The starting design is an antibody Fv of 233 residues, and it has no reliably predicted way of sitting on its target, the CNA-B domain of serine-aspartate repeat-containing protein D from Staphylococcus aureus. Every structure and binding effect described here is computed, not measured.

Target sequence: VYKIGNYVWEDTNKNGVQELGEKGVGNVTVTVFDNNTNTKVGEAVTKEDGSYLIPNLPNGDYRVEFSNLPKGYEVTPSKQGNNEELDSNGLSSVITVNGKDNLSADLGIYKP

Starting design: VH: QVQLVQSGAEVKKPGSSVKVSCKASGYTSSNINASWVRQAPGQGLEYLGYINDGAGTTNYNDKFKGRVTITADKSTSTAYMELSSLRSEDTAVYYCARDNPRNGDFGMAVWGQGTMVTVSS VL: DVVMTQSPLSLPVTLGQPASISCRSSQSVLSPTGTNFLYWFQQRPGQSPRRLIYKASNRDSGVPDRFSGSGSGTDFTLKISRVEAEDVGVYYCMQDLHFPYTFGQGTKLEIK

In silico complex, binder last:
Amino acid sequence: VYKIGNYVWEDTNKNGVQELGEKGVGNVTVTVFDNNTNTKVGEAVTKEDGSYLIPNLPNGDYRVEFSNLPKGYEVTPSKQGNNEELDSNGLSSVITVNGKDNLSADLGIYKP
Amino acid sequence: QVQLVQSGAEVKKPGSSVKVSCKASGYTSSNINASWVRQAPGQGLEYLGYINDGAGTTNYNDKFKGRVTITADKSTSTAYMELSSLRSEDTAVYYCARDNPRNGDFGMAVWGQGTMVTVSS
Amino acid sequence: DVVMTQSPLSLPVTLGQPASISCRSSQSVLSPTGTNFLYWFQQRPGQSPRRLIYKASNRDSGVPDRFSGSGSGTDFTLKISRVEAEDVGVYYCMQDLHFPYTFGQGTKLEIK
């Protein structure tokens, strides 16, 4: 069994890449569904440092949905960096677990 | 604190549509994750569907196939449920419900006051 | 659809005495991650439902500690340690693991 994660952060330069000095955003709700059966498999709330983790997931395709973003914030555009684990995946994305943890379900948000 | 205020009671003829609104106040979140539930007179609770407008997802109970549409307007913090092709069996109180934004609770933590929809000829 | 079956459907109770309401689901509401997606709601006469318990055993803020939830998988119980006059109403269990989400038939609690 494996995990899905990992961060919601304030993307102050709007580039979709988590950078040094960009802080985590707590109290964002993360809900994970089995993408084939549409069964809810886990829920988490981001910690003050922006981190979250959904454990004990077998191999499969999952849909990760974020909600409860702070008022006035919007999702940064899709990833632009070299490290996909640090890039925003948007408010809804399909994530595959295949033989290892998938810690690439990240969300960058900004205040316009 | 956080509150959900729904639109007022409606009387409708069979075959028409109704659209019920649910406006949130006191919420600090940008997106709307709202559920709709109904209760026929003297009966239990029945789930219609939900929207997560941030994720762009909706899910509708197949019992209402094609008749239920759930939408949201972020600028006014308002969710809507529209039920079309009304029948007398659709007479019920319609509730909206949302999660609790303060601690990330799920499962319809906050409920609106309900909207009575009466379908009669 | 997952059928949620409550027992009893009518529950007359003497003030100050305990009350217990059973809820059984036709399928497990325990997710692969170990979370029971099971909730208890109270509906007082003429009012909207109010959530009392989330994820089987967690009491909502502002709910008196005389209310408790227990159980896992398919069998769940709501207990009221000492019934008060304000507890009159209908109690519903609900699951939100398997769509469509479903409620029990309700248990009407009355003071005898």
């Amino acid at each position: 069994v494996y995990k899905i994660g990992n961060y919601v952060w304030e993307d102050t330069n709007k580039n979709g890449v988590q950078e040094l000095g960009e802080k985590g955003v707590g109290n964002v709700t993360v809900t994970v569904f089995d993408n084939n059966t549409n069964t809810k498999v886990g829920e988490a709330v981001t910690k003050e440092d922006g981190s979250y983790l959904i454990p004990n997931l077998p191999n499969g395709d999952y849909r990760v949905e974020f909600s409860n973003l702070p008022k006035g914030y919007e999702v940064t555009p899709s990833k632009q960096g070299n490290n996909e684990e640090l890039d925003s995946n948007g408010l809804s994305s399909v994530i595959t677990v295949n033989g290892k943890d998938n810690l690439s379900a990240d969300l960058g948000i900004y205040k316009p | 604190q956080v509150q959900l205020v729904q639109s007022g009671a409606e009387v409708k003829k069979p075959g028409s549509s109704v659209k019920v609104s649910c406006k949130a106040s006191g919420y600090t979140s940008s997106n709307i994750n709202a559920s709709w539930v109904r209760q026929a007179p003297g009966q239990g609770l029945e789930y219609l569907g939900y929207i997560n407008d941030g994720a762009g997802t909706t899910n509708y109970n197949d019992k209402f196939k094609g008749r239920v549409t759930i939408t949201a307007d972020k600028s006014t913090s308002t969710a809507y449920m529209e039920l079309s092709s009304l029948r007398s069996e659709d007479t019920a109180v319609y509730y909206c419900a949302r999660d609790n934004p303060r601690n990330g609770d799920f499962g319809m933590a906050v409920w609106g006051q309900g909207t009575m929809v009466t379908v009669s000829s | 659809d997952v059928v949620m079956t409550q027992s009893p459907l009518s529950l007359p109770v003497t003030l100050g005495q305990p009350a217990s309401i059973s809820c059984r689901s036709s399928q497990s509401v325990l997710s692969p991650t170990g979370t029971n997606f099971l909730y208890w709601f109270q509906q007082r006469p003429g009012q909207s439902p109010r959530r009392l318990i989330y994820k089987a055993s967690n009491r909502d803020s502002g709910v008196p500690d005389r209310f408790s939830g227990s159980g896992s998988g398919t069998d769940f119980t709501l207990k009221i340690s000492r019934v008060e006059a304000e507890d009159v109403g209908v109690y519903y269990c609900m699951q939100d693991l398997h769509f469509p989400y479903t409620f029990g038939q309700g248990t009407k609690l009355e003071i005898k």

Binder residues carry H: for the heavy chain or L: for the light chain, and residues without a prefix belong to the target. Numbering runs sequentially along each chain and follows no antibody scheme. Each variant is built on the reference, meaning the best design so far, and compared with it.

Variant 1. In the event of H:S29F, affinity for the target will probably decrease. The substitution replaces a small hydroxyl side chain in CDR-H1 with an aromatic ring, which offers more nonpolar surface to bury. Neither the old nor the new binder settles into a dependable position, so there are no contacts to explain the decline. The starting design remains the reference.

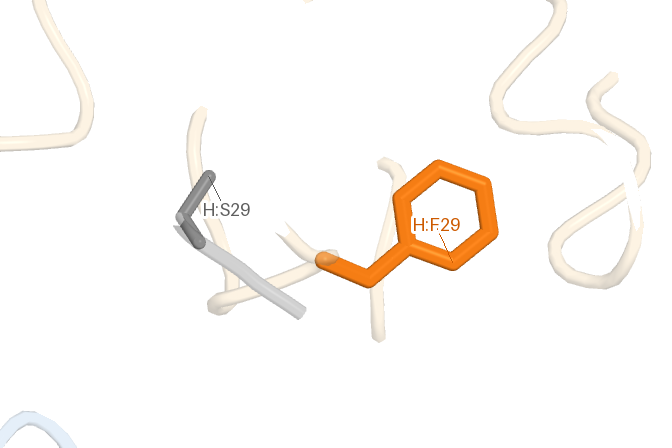
H:S29F is shown with the old binder laid onto the new pose, the old side chain gray and the new one orange, and no target residue (blue in the close-ups) near enough to draw. Each close-up shows one of several predicted models, with close polar atoms joined by dashes; the description keeps to bonds found in a majority of the models.

Variant 2. With H:S30N, H:G104N and L:S31V in place, the binder is predicted to underperform the reference. Amide side chains enter CDR-H1 and CDR-H3, the latter at the expense of a flexible glycine, and a branched nonpolar group enters CDR-L1. The docking is still uncertain, and the loss cannot be traced to any one substitution. None is kept.

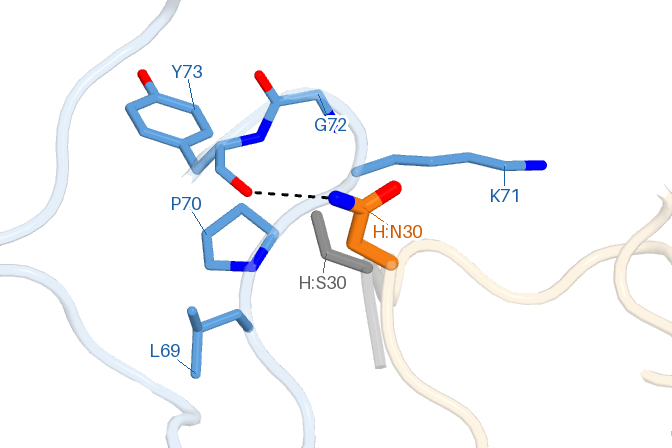
H:S30N is shown with target residues L69, P70, K71, G72 and Y73.

Variant 3. Given H:S29F, H:S30T and H:N33Y, the variant is expected to far surpass the reference in binding the target. A defined pose appears, with CDR-H1 lying where a target strand runs out into a loop. H:F29 rests against N27, N68, L69 and P70. H:T30 makes main-chain hydrogen bonds with the backbone of N68 and L69 and leans on K71. H:Y33 hydrogen-bonds to E65 and lies against S67.

Tyrosine plausibly suits this polar strand because it combines a broad ring with a hydroxyl that can donate to a carboxylate, while the branched threonine may favor an extended backbone. H:S29F was unfavorable alone, so any benefit from it seems to depend on its new neighbors. All three substitutions pass into the new reference.

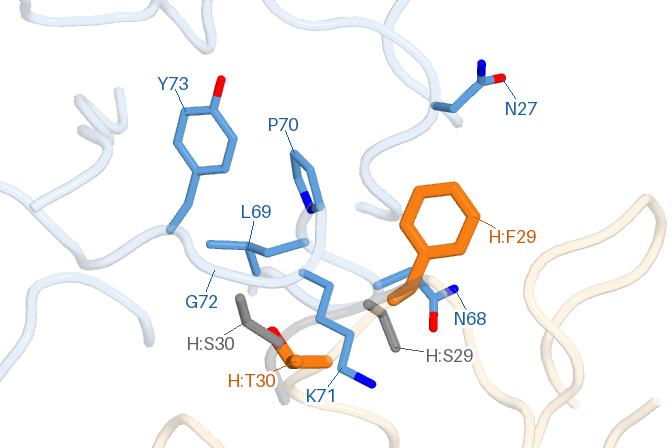
H:S30T and H:S29F are shown with target residues N27 and N68 through Y73.

Variant 4. What the combination of H:A109G, L:S31A, L:D60A and L:H98Q does to predicted binding, relative to the reference, is essentially nothing. H:109 in CDR-H3 and L:60 in CDR-L2 have no lasting contact with the target in either form, and L:98 in CDR-L3 only grazes T39 before and after. L:A31 settles against V41, where the serine brushed K40 and V41.

Elsewhere, H:N31 gains contact with L91 and H:F106 with T29 and V45, while H:P101 loses its packing against N68 and L:L97 its packing against K40. These shifts may simply cancel. The reference is unchanged.

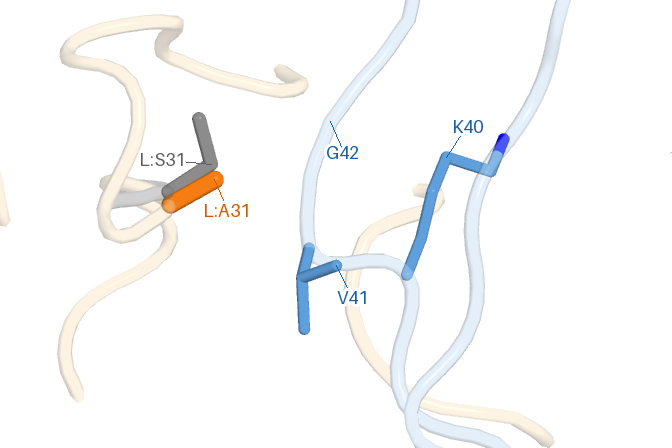
L:S31A is shown with target residues K40, V41 and G42.

Variant 5. The substitutions are H:N52L, H:D99T, L:S31A and L:D60A; the binder is now predicted to bind the target more readily. In CDR-H2, H:N52 had hydrogen bonds to E65 and the backbone of F66, and leucine trades them for packing against E65. In CDR-H3, H:T99 lightly touches N68, where the aspartate had no stable partner. L:A31 stays at the margin of K40 and V41, and L:A60 stays off the interface. H:N31 picks up a hydrogen bond to the F66 backbone, H:A55 meets D87 and H:F106 meets V45, although H:T57 no longer rests on E65.

The F66 backbone thus keeps a partner, which may make the leucine affordable. Removing an aspartate may also help on a face that carries E43 and E65. Both light-chain substitutions appeared in the neutral variant 4, which points toward the heavy-chain pair without isolating either. All four are carried forward.

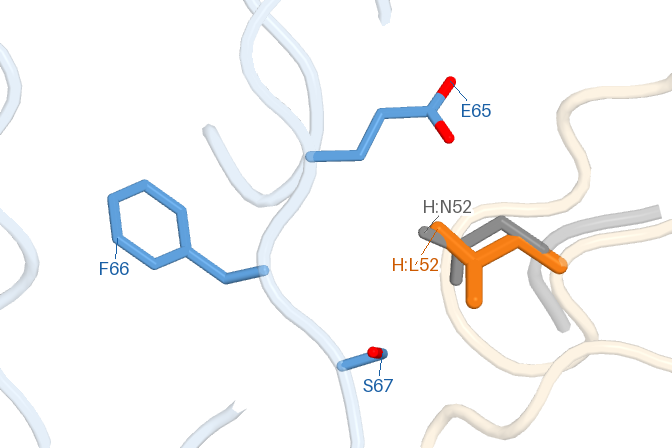
H:N52L is shown with target residues E65, F66 and S67.

Variant 6. In the event of H:N31S, H:L52N and H:T99S, predicted affinity drops sharply. The binder no longer has a trustworthy placement. In the reference, H:N31 bonds to the backbones of F66 and N68 and lies against L69, H:L52 covers E65, and H:T99 skims N68. Each replacement is smaller or more polar, so lost packing is a reasonable guess, though the individual effects are unknown. The variant is dropped.

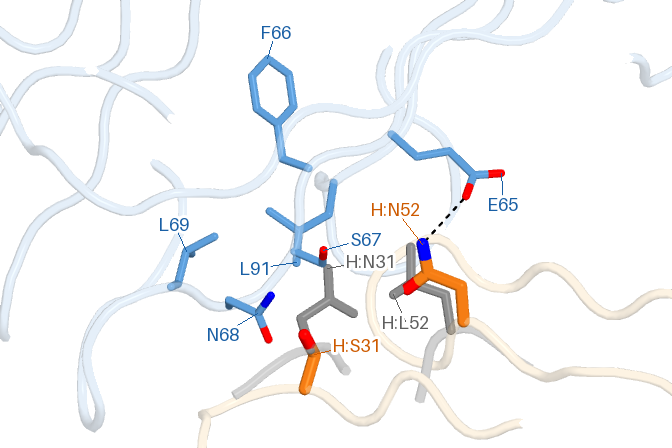
H:N31S and H:L52N are shown with target residues E65 through L69 and L91.

Variant 7. With H:Y33I, H:L52N, H:T99E and H:P101T in place, the modelled binder underperforms the reference by a wide margin. H:I33 loses the tyrosine's hydrogen bond to E65 and only just reaches T31 and S67. New hydrogen bonds do form: H:N52 to E65, H:E99 to T29 and S67, and H:T101 to T29 and N68. H:T101 also extends the proline's packing from N68 to T29 and V45. However, H:E99 brings its negative charge close to E43, and H:N31 loses both its F66 bond and its L69 contact.

Charge repulsion and a loosened CDR-H1 could outweigh the additions, since hydrogen bonds at an interface largely replace bonds to water. The reference stands.

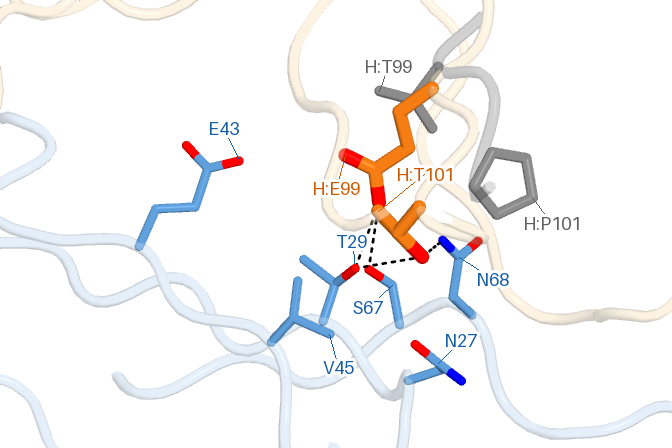
H:P101T and H:T99E are shown with target residues N27, T29, E43, V45, S67 and N68.

Variant 8. What L:D96Y does to computed binding, relative to the reference, is reduce it. The aspartate in CDR-L3 holds K40 through both a backbone hydrogen bond and a salt bridge. Tyrosine keeps the backbone bond but has no charge to pair with the lysine. L:A31 and L:T33 gain contacts with V41, while L:P32 loses its bond to N56 and H:A55 leaves D87. The missing salt bridge is the most direct explanation, and L:D96 stays.

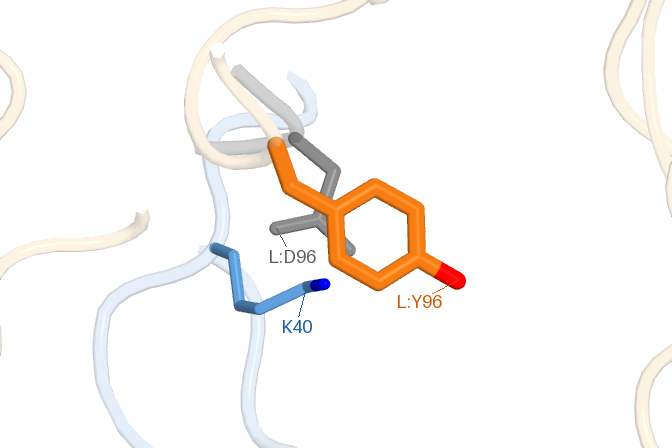
L:D96Y is shown with target residue K40.

Variant 9. Given H:F29T, H:N31Q, H:A55Y and L:L97E, the variant is expected to fall far short of the reference in binding the target. Its position on the target becomes uncertain, so only the old contacts offer clues. The H:F29 ring that lay over N68, L69 and P70 is gone, and the H:31 amide that reached F66 is lengthened. A bulky ring replaces the methyl of H:A55 beside D87 and L91, and a carboxylate replaces the leucine resting on T39 and K40. Any of these could disturb the fit, and none is retained.

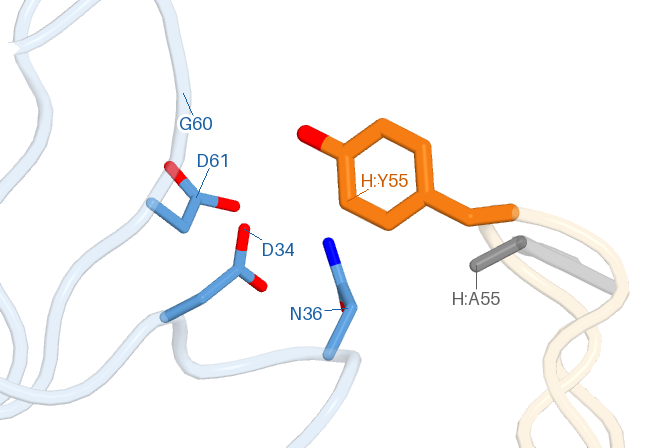
H:A55Y is shown with target residues D34, N36, G60 and D61, with the old binder laid onto the new pose.

Variant 10. The substitution is L:P32F; the binder is now predicted to bind much less readily. The CDR-L1 proline nestles against V41 and N56, and its backbone hydrogen-bonds to N56. With phenylalanine, no convincing complex emerges. Proline may hold the loop in a shape that fits here, or the larger ring may lack room. L:P32 is kept.

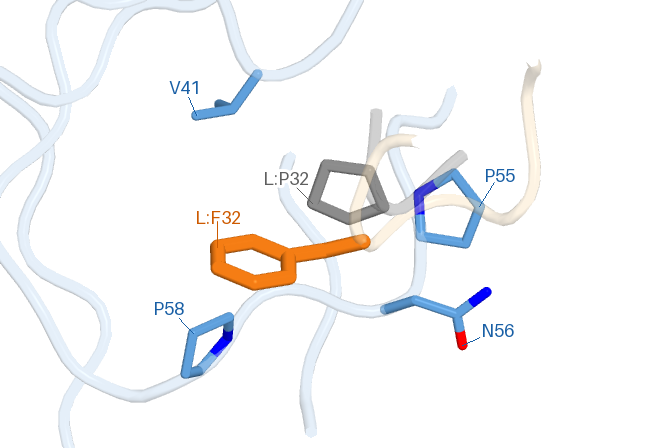
L:P32F is shown with target residues V41, P55, N56 and P58.

Variant 11. In the event of H:N31Q, L:T33W and L:F37K, affinity will probably fall steeply. The model again finds no settled arrangement. In the reference, L:T33 sits against P55 and L:F37 against K40 and E43. Tryptophan may crowd the first site, while lysine removes a flat surface from the second and could repel K40 even if it attracts E43. H:N31Q alters the F66 contact at the same time, so the cause is unresolved. The reference holds.

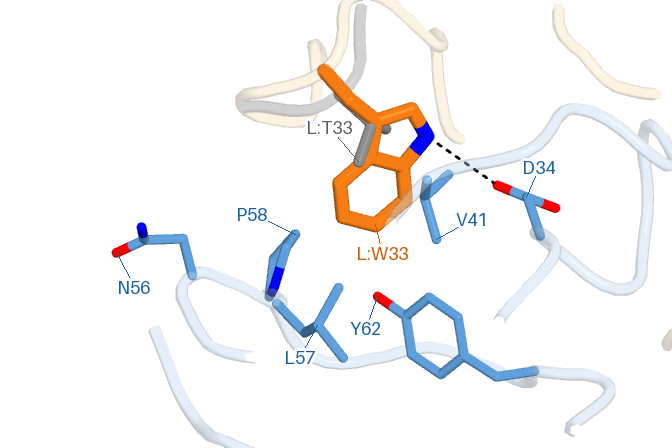
L:T33W is shown with target residues D34, V41, N56, L57, P58 and Y62, with the old binder laid onto the new pose.

Variant 12. With H:N31H, H:L52K, H:T57H and L:T33R in place, the binder is predicted to perform far below the reference. No clear docking survives. The substitutions affect the H:N31 bond to F66, the H:L52 contact with E65, the faint approach of H:T57 to E65, L86 and S92, and the L:T33 contact with P55. A lysine near E65 looks attractive by charge alone, but any such benefit fails to carry this set of longer or bulkier side chains. All four are discarded.

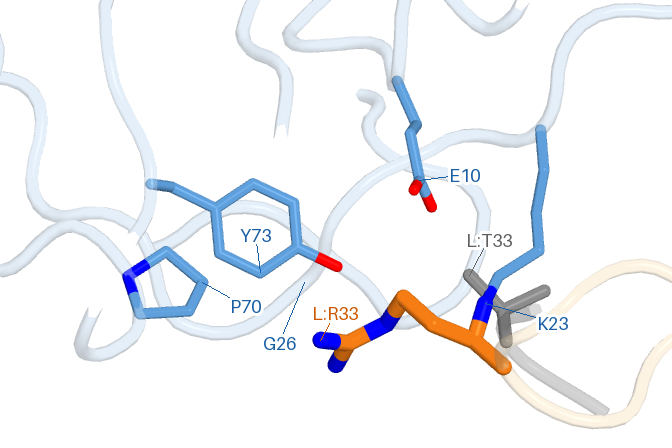
L:T33R is shown with target residues E10, K23, G26, P70 and Y73, with the old binder laid onto the new pose.

Variant 13. Given H:N31V, the variant is expected to edge slightly past the reference in binding the target. Valine gives up the hydrogen bond to F66 but preserves the main-chain bond with N68. Its packing spreads from L69 to include S67 and L91, and the neighboring H:T30 also closes onto L69. A compact nonpolar side chain seems to suit the patch formed by these target leucines, with the lost bond perhaps limiting the gain. This variant becomes the reference.

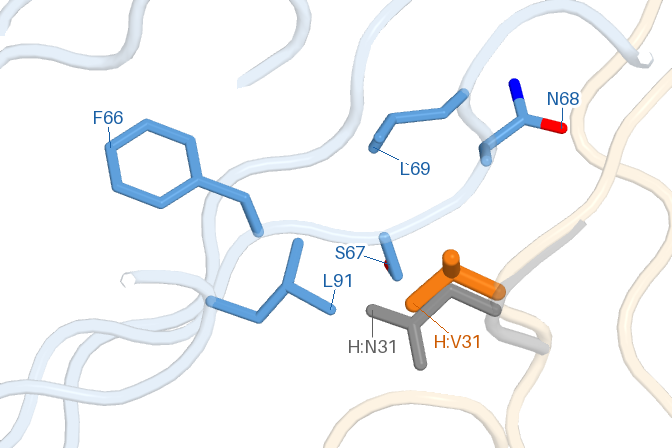
H:N31V is shown with target residues F66, S67, N68, L69 and L91.

Variant 14. What L:D96E does to predicted binding, relative to the reference, is reduce it greatly. Glutamate retains both the backbone bond and the salt bridge with K40, but its extra methylene brings the carboxylate near E43. The heavy chain shifts too: H:V31 leaves L69, H:A55 leaves L91, and H:T57 moves its hydrogen bonding from E65 to D87 while resting against E65. Repulsion and the altered seating probably account for the loss. Together with variant 8, this suggests that both charge and length matter at L:96, and the aspartate remains.

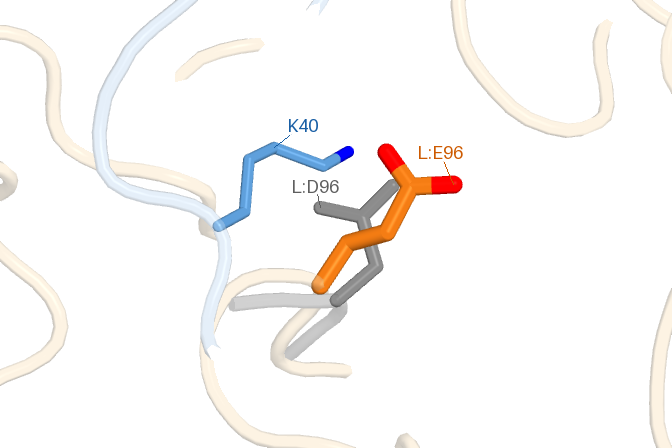
L:D96E is shown with target residue K40.

Variant 15. The substitutions are H:F29S, H:T30S, H:L52N and H:P101T; the binder is now expected to bind far less readily. The first three restore starting residues, and the pose is as ill-defined as it was at the outset. Gone are the ring against N68 and L69, the threonine against L69 and K71, the leucine against E65 and the proline against N68. The backbone at H:30 could in principle still pair with the target, so the surrounding side chains may be what holds it in register. Nothing is carried forward.

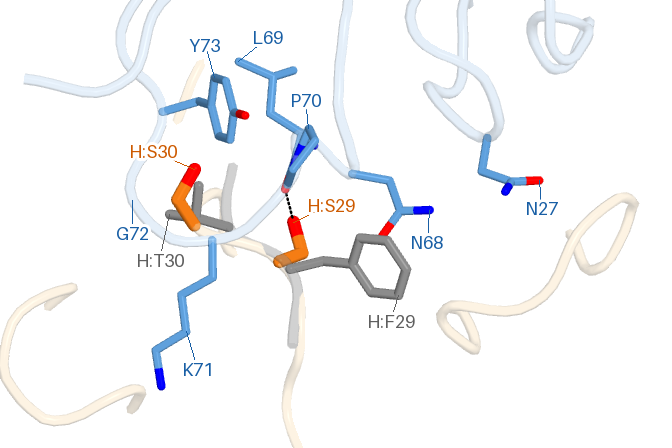
H:T30S and H:F29S are shown with target residues N27 and N68 through Y73.

Variant 16. In the event of H:Y33K, H:G54I and H:R102Q, affinity will probably decrease by a large amount. The binder cannot be placed with any assurance. H:Y33 had bonded to E65 and covered S67, whereas H:G54 only skirted N89 and L91 and H:R102 scarcely met N27. Loss of the tyrosine is a natural suspect, as in variant 7, but isoleucine could also strain a turn built around glycine. The reference is retained.

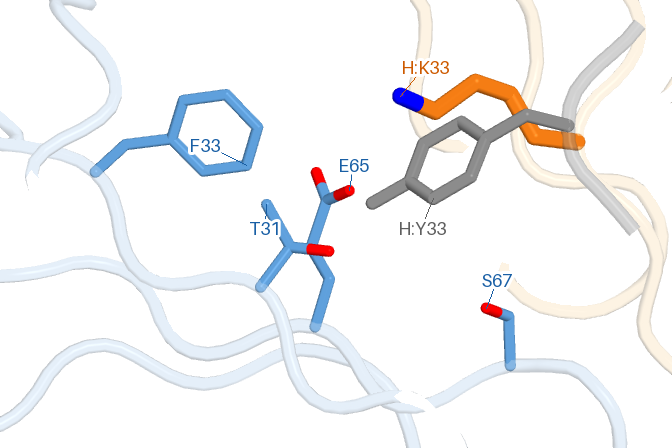
H:Y33K is shown with target residues T31, F33, E65 and S67.

The best design overall is variant 13, which carries H:S29F, H:S30T, H:N31V, H:N33Y, H:N52L, H:D99T, L:S31A and L:D60A. It is predicted to bind far better than the starting design, with moderate confidence in the modelled interface.

Final design: VH: QVQLVQSGAEVKKPGSSVKVSCKASGYTFTVIYASWVRQAPGQGLEYLGYILDGAGTTNYNDKFKGRVTITADKSTSTAYMELSSLRSEDTAVYYCARTNPRNGDFGMAVWGQGTMVTVSS VL: DVVMTQSPLSLPVTLGQPASISCRSSQSVLAPTGTNFLYWFQQRPGQSPRRLIYKASNRASGVPDRFSGSGSGTDFTLKISRVEAEDVGVYYCMQDLHFPYTFGQGTKLEIK

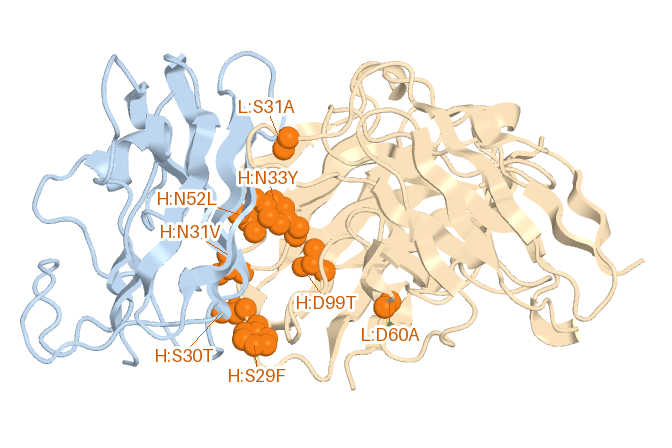
The whole final complex is shown with the target pale blue, the binder pale orange and the side chains that differ from the start as orange spheres.

The predictions favor a binder that lays CDR-H1 along the target from E65 to K71, with H:T28, H:T30 and H:V31 bonding backbone to backbone. Around that pairing they favor an aromatic ring at H:29, threonine at H:30 and a tyrosine at H:33 that reaches E65, a combination supported only as a set. At H:31 they slightly prefer a compact nonpolar side chain facing L69 and L91. H:L52 and H:T57 at E65, H:A55 at L91, H:P101 at N68 and H:F106 across T29, E43 and V45 complete the heavy-chain surface, though none is tested alone.

On the light chain, the predictions favor a short acidic side chain at L:96 to pair with K40, and proline at L:32 against V41 and N56. L:F37 and L:L97 add nonpolar packing around K40, L:T33 meets P55, and L:K55 forms a salt bridge with E43. They disfavor negative charge close to E43, aromatic replacements at L:32 or L:96, and combinations that strip the CDR-H1 packing or load small contact positions with bulky side chains. Extra hydrogen bonds are not enough to raise predicted affinity when packing and charge placement suffer.